# Fitting a nanobody to an acidic, aromatic site on a DUF2281 protein

A surface that mixes carboxylates with greasy side chains poses a double problem. A binder must cover the nonpolar groups while leaving the charges either in water or paired with suitable partners. The target here, a DUF2281 domain-containing protein from Gammaproteobacteria, presented such a surface to a nanobody. All structures were modeled, so read every binding effect as a prediction, not a measurement.

Target sequence: MGVKSVSLQDKKSIIIDFLKKCNLYSDQKLLDYERRMNHASEHEGGELLQKKHDWTSYRDFNRYTIEELSGDELDDWL

Starting nanobody: QVQLVESGGGLVQSGDSLRLSCTASGRSISTKILGWYRQAPGKRRELVADISSGGSTNYADSVKGRFTISRDNTKDTVYLQMNSLKPEDTAVYYCNARLATGLIDYWGKGTQVTVSS

This is the structural model for those sequences.
């Protein structure tokens, strides 16, 4: 017997913890862009809106991944 | 595993209405993105409409104003109401359910819709 394998539940926990940490950062970015939009000119507002959209998409994908890993539909990927 | 079964297809005349249903079994589809696709002979399969778990809808330009997608999560069912049907709508219609991430999806076997002039 070689090295002990990492359990499926441990793999899920490690990935979920990582994604939660990523989303602590993305939440901070979204708060920052929200504050900056409150003080922006019309031109600056368009650029900031795109950045806010991009960070929202990233955060939402991580949230969906966490939820889906908590089920069993992705088990074959791990 | 999700099994998707479409129903409600058939032969109709131009201008008629038809309602497609697709019922899932095996797993709840309440968290999934649901969609209808169609494929005419010799053509690529194309998106007709989809609906998010929160109810947000998206339609192909060719069907906007004529088709309505809806979902009933308590019955694990997605619907496509097709009004003002045209011969160009003739196709096999496929039900699709996919994870919110889009990483895995499930397909039905399809139901034929034929619109005569």

Numbering runs sequentially along each chain, with no antibody scheme. The target's site comprised helical residues F61, Y64, T65, E67, E68 and W77, and loop residues D72, E73 and L74. The nanobody met it with CDR1 (R27, K32) and CDR3 (L99 to T101, L103, I104, Y106). Each variant was built from and compared with the incumbent, the best design so far. Mutations always refer to the binder.

## A100K

A100 in CDR3 lay against target Y64, and its backbone hydrogen-bonded to E68. Predicted binding by the A100K variant surpassed that of the starting design, and it became the incumbent. Lysine kept both interactions and added a salt bridge to target E67. It probably suited this spot because its hydrocarbon stem could rest on the ring while its amine reached the acid.

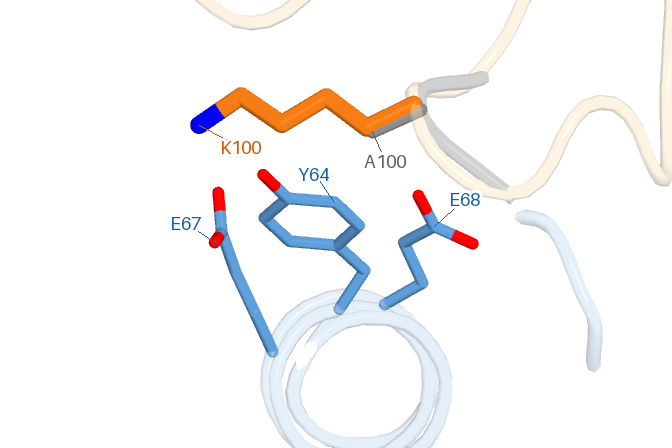
A100K beside target Y64, E67 and E68, with the old side chain gray, the new one orange and target residues blue. The close-ups each come from a single predicted structure, whose polar contacts are dashed; the text goes by what most predictions agree on, which may be fewer bonds.

## L103I

In the incumbent, L103 of CDR3 touched target F61, L74 and W77. The L103I variant was predicted to lose affinity and was set aside. Isoleucine retained L74 and W77 but missed F61. Branching closer to the backbone may have left this equally greasy isomer unable to span the patch.

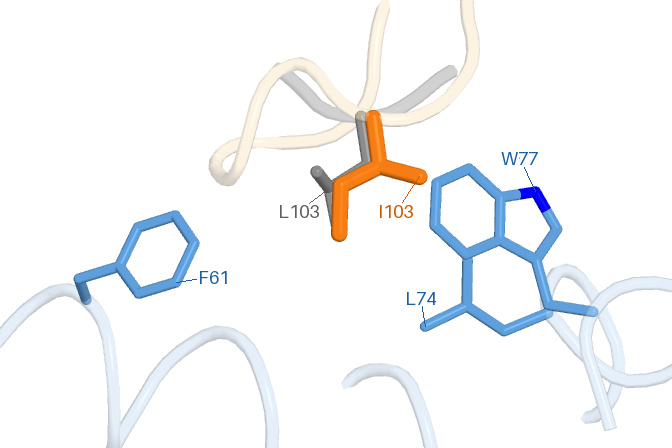
L103I with target F61, L74 and W77.

## R27N + T101A

R27 formed salt bridges with target D72 and E73. T101 nestled against F61, Y64, T65 and E68, hydrogen-bonding to E68 through both backbone and side chain. In the models, the change seemed to hurt badly, and no reliable binding arrangement emerged. Losing either the positive charge or the hydroxyl could have been responsible.

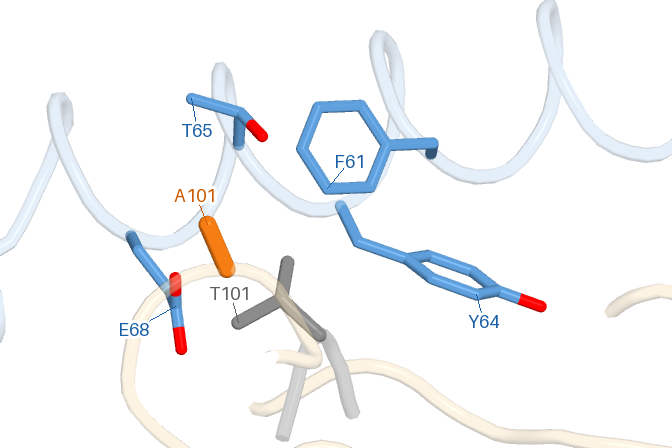
T101A with target F61, Y64, T65 and E68.

## R27L + L99W

R27 paired with the target's loop acids, while L99 in CDR3 leaned on target E68. Predicted binding by this variant trailed far behind the incumbent's, and its placement on the target was uncertain. Leucine could not form salt bridges, and tryptophan may have been too bulky, but their effects were not separated.

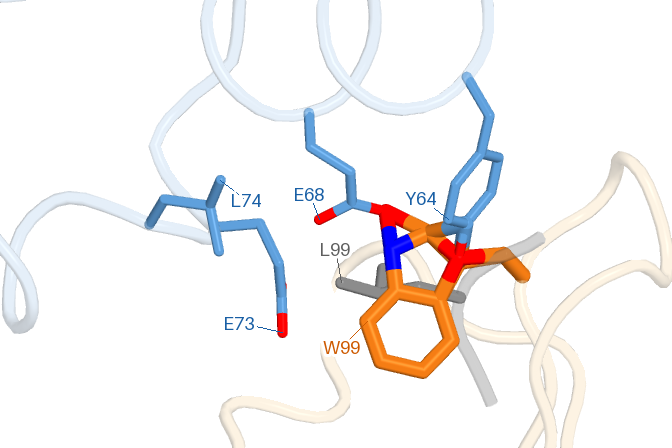
L99W with target Y64, E68, E73 and L74.

## T101W + Y106H

T101 sat against the target helix, and Y106 in CDR3 hydrogen-bonded to target E73. The variant was expected to lose much of its affinity, and no convincing complex formed. An indole might have crowded the helix, or the shorter histidine might have fallen short of E73.

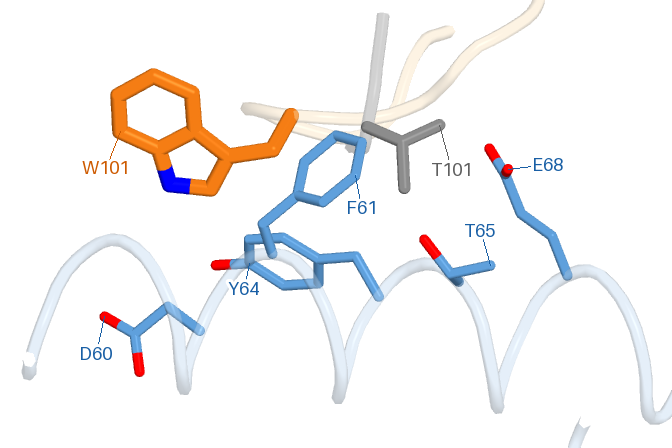
T101W with target D60, F61, Y64, T65 and E68.

## L99Y

L99's steady partner in the incumbent was target E68. The L99Y change seemed to hurt predicted binding severely, leaving no dependable docking geometry. This single mutation showed that a modest contact could belong to a sensitive position. The long, flat ring probably fitted poorly where leucine had sat.

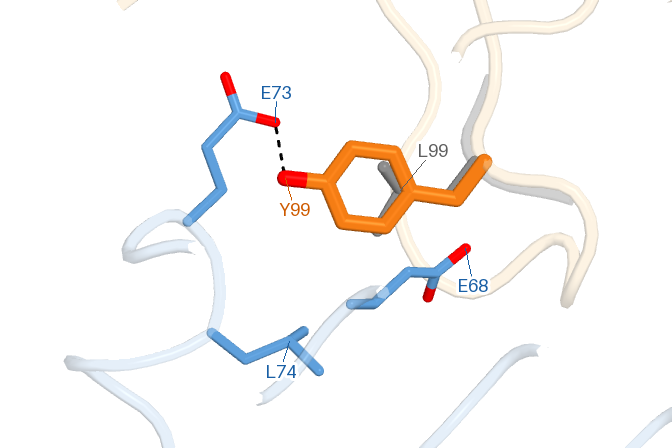
L99Y with target E68, E73 and L74.

## R27E + I104L

R27 bridged to target D72 and E73, and I104 in CDR3 covered L74 and W77. Computed binding fell far below the incumbent's, with no trustworthy placement. Putting an acid next to acids was a plausible cause, although the altered branching at 104 could also have contributed.

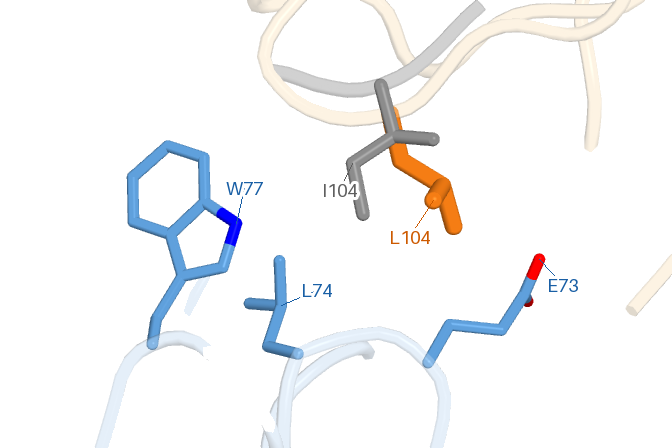
I104L, laid onto the earlier design's pose, with target E73, L74 and W77.

## D105E

D105 in CDR3 made no persistent contact with the target. The D105E variant was predicted to keep roughly the same affinity, and the incumbent stayed. Glutamate found no partner either, so lengthening the side chain while preserving its charge apparently mattered little.

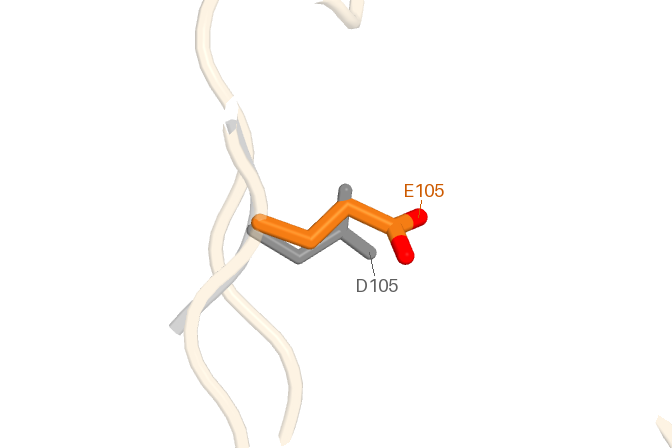
D105E, with no target residue near enough to draw.

## K32R + L99V

K32 formed a salt bridge with target E73, and L99 rested against E68. The change seemed to do serious harm in the models, which settled on no clear complex. Both mutations preserved chemical class while altering shape, and this variant alone could not show which was at fault.

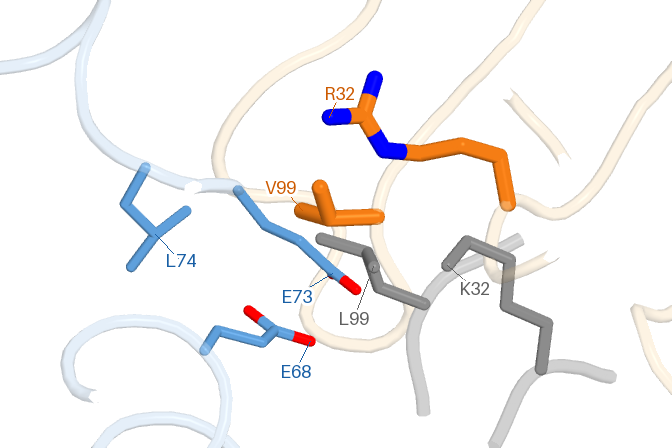
K32R + L99V with target E68, E73 and L74.

## L99M

The incumbent's L99 contacted target E68. Predicted binding by the L99M variant trailed that of the incumbent. Methionine touched E68, E73 and L74, while binder T101 lost contact with T65. The flexible chain may have shifted the loop's seating, so touching more of the target brought no benefit.

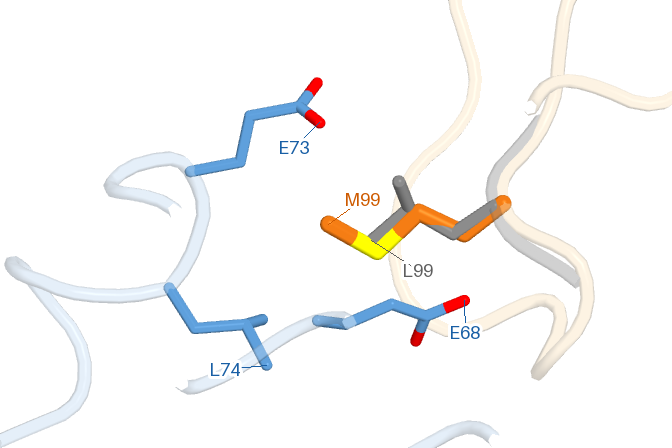
L99M with target E68, E73 and L74.

## K100H + T101L

K100 lay along target Y64 and paired with E67, and both K100 and T101 hydrogen-bonded to E68. The variant was predicted to suffer a large loss of affinity, and its orientation was unresolved. Histidine is mostly uncharged at neutral pH and leucine lacks a hydroxyl, so either could have removed a useful polar interaction.

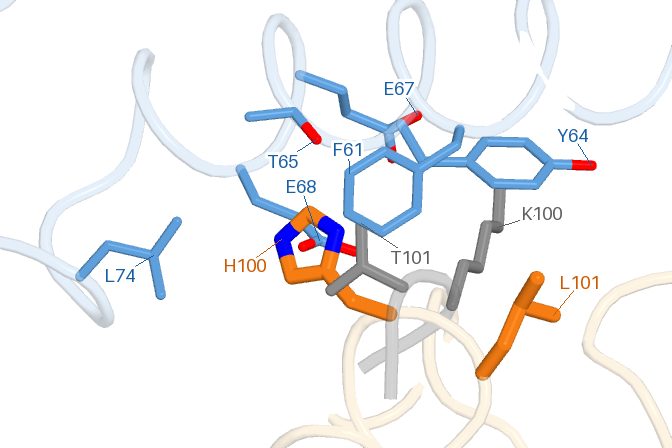
K100H + T101L, laid onto the earlier design's pose, with target F61, Y64, T65, E67, E68 and L74.

## L99V

Here valine alone replaced the leucine beside target E68. The change seemed to hurt predicted binding greatly. V99 touched E68, E73 and L74, but binder R27 and Y106 both let go of E73. R27 gained a salt bridge to D76, I104 also touched D76, and T31 hydrogen-bonded to E73.

The shorter side chain apparently let the interface slip into a poorer arrangement. L99V could therefore have accounted for the earlier K32R + L99V result, leaving the effect of K32R unknown.

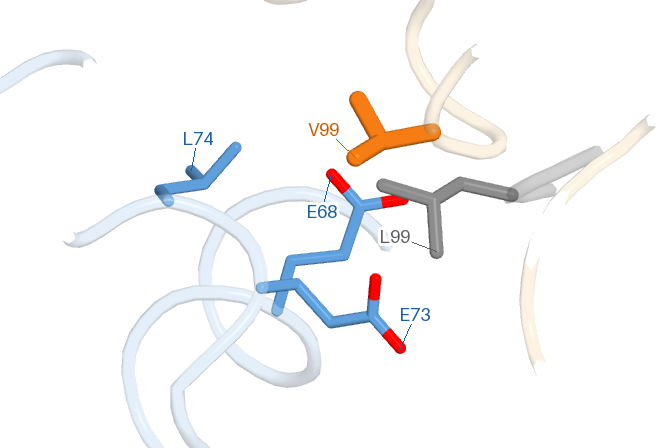
L99V with target E68, E73 and L74.

## L99E + T101D

L99 and T101 both contacted target E68, with T101 also meeting F61, Y64 and T65. Modeled binding by this variant trailed the incumbent's by a wide margin, and no credible complex appeared. Placing carboxylates beside E68 probably caused repulsion, though neither mutation was tested alone.

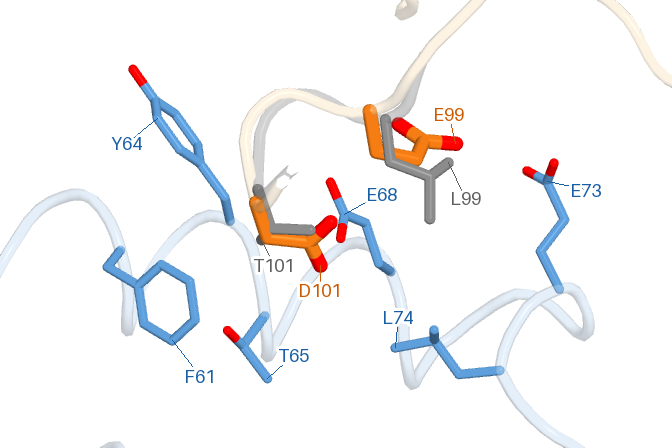
L99E + T101D, laid onto the earlier design's pose, with target F61, Y64, T65, E68, E73 and L74.

## Y106I

Y106 hydrogen-bonded to target E73. The Y106I variant was expected to lose affinity. Isoleucine made no lasting contact, and binder R27 left E73 while gaining a hydrogen bond to the backbone of D72. Binder T31 and L99 picked up contacts with E73, evidently without compensating. The tyrosine may have helped hold that acid in position for R27.

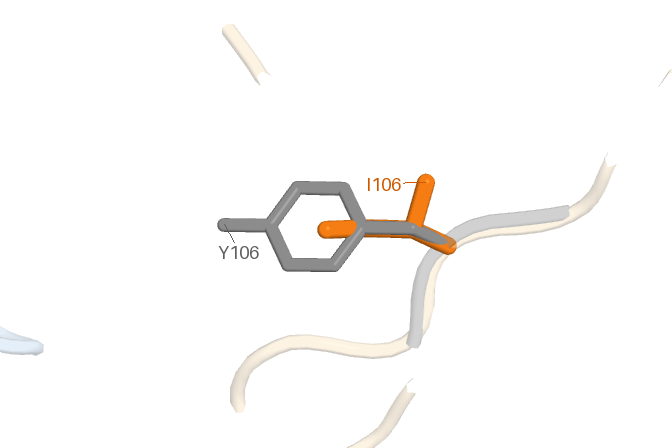
Y106I, with the old binder laid onto the new pose and no target residue near enough to draw.

## T31N + L103F

T31 in CDR1 only grazed target E67, while L103 met F61, L74 and W77. In the models, the change seemed to help, and this variant became the incumbent. N31 remained marginal at E67, and F103 kept leucine's partners. A phenyl ring could have filled this aromatic patch more fully, but the contacts alone did not explain the gain, and neither mutation was isolated.

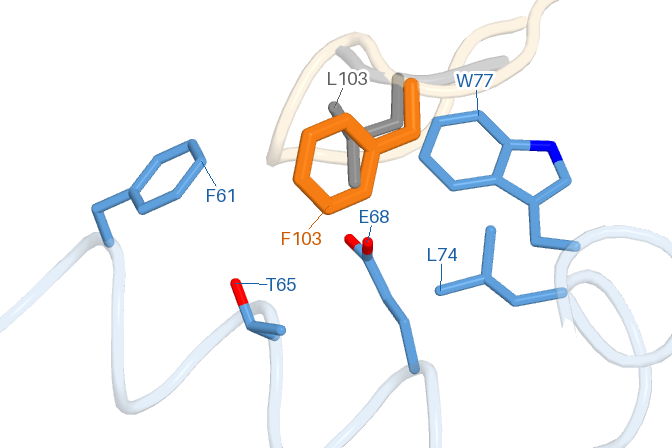
L103F with target F61, T65, E68, L74 and W77.

## R27Y + L99K

R27 still paired with target D72 and E73, and L99 still lay against E68. Predicted binding fell far short of the new incumbent's, and the models gave no secure placement. Tyrosine gave up the salt bridges, while lysine may have fitted poorly despite the acids nearby. The damage could not be assigned to either one.

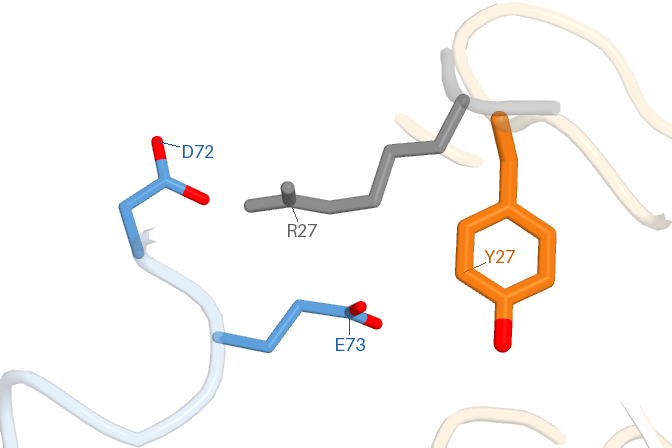
R27Y, laid onto the earlier design's pose, with target D72 and E73.

## The resulting design

The best design carried T31N + A100K + L103F. It was predicted to bind far better than the start, with moderate confidence in its modeled interface.

Final nanobody: QVQLVESGGGLVQSGDSLRLSCTASGRSISNKILGWYRQAPGKRRELVADISSGGSTNYADSVKGRFTISRDNTKDTVYLQMNSLKPEDTAVYYCNARLKTGFIDYWGKGTQVTVSS

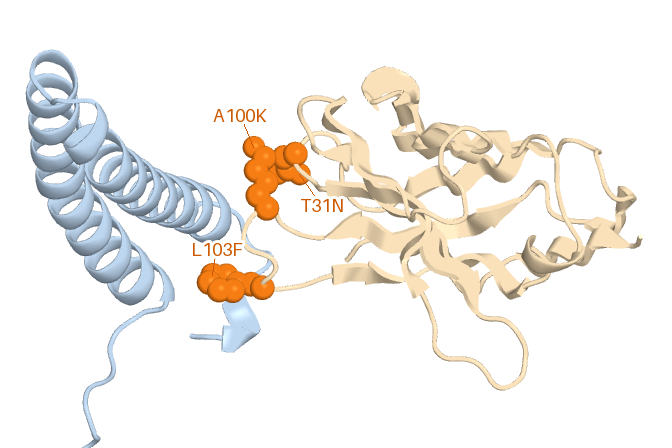
The whole final complex, with the target pale blue, the binder pale orange and the side chains that differ from the start as orange spheres.

## What this target wants from a binder

The predictions favored positive charge and hydrogen-bond donors facing the target's acids. Binder K100 paired with E67 while lying against Y64, and was the only improvement isolated by a single mutation. R27 engaged D72 and E73, with K32 and Y106 also holding E73. The small, polar T101 fitted against F61 and Y64 and bonded to E68. Keeping R27, K32 and T101 looked prudent, although they were only ever changed alongside other residues.

At the nonpolar positions, the predictions favored particular shapes. Leucine at binder position 99 outperformed tyrosine, methionine and valine in direct comparisons. Target F61, L74 and W77 suited a large hydrophobe at 103, with phenylalanine favored in the company of N31, while I104 covered L74.

The models argued against replacing L99, putting isoleucine at 103 or removing the hydrogen bond from Y106. With less certainty, they also discouraged bulk at 101 and new acids facing the target's carboxylates.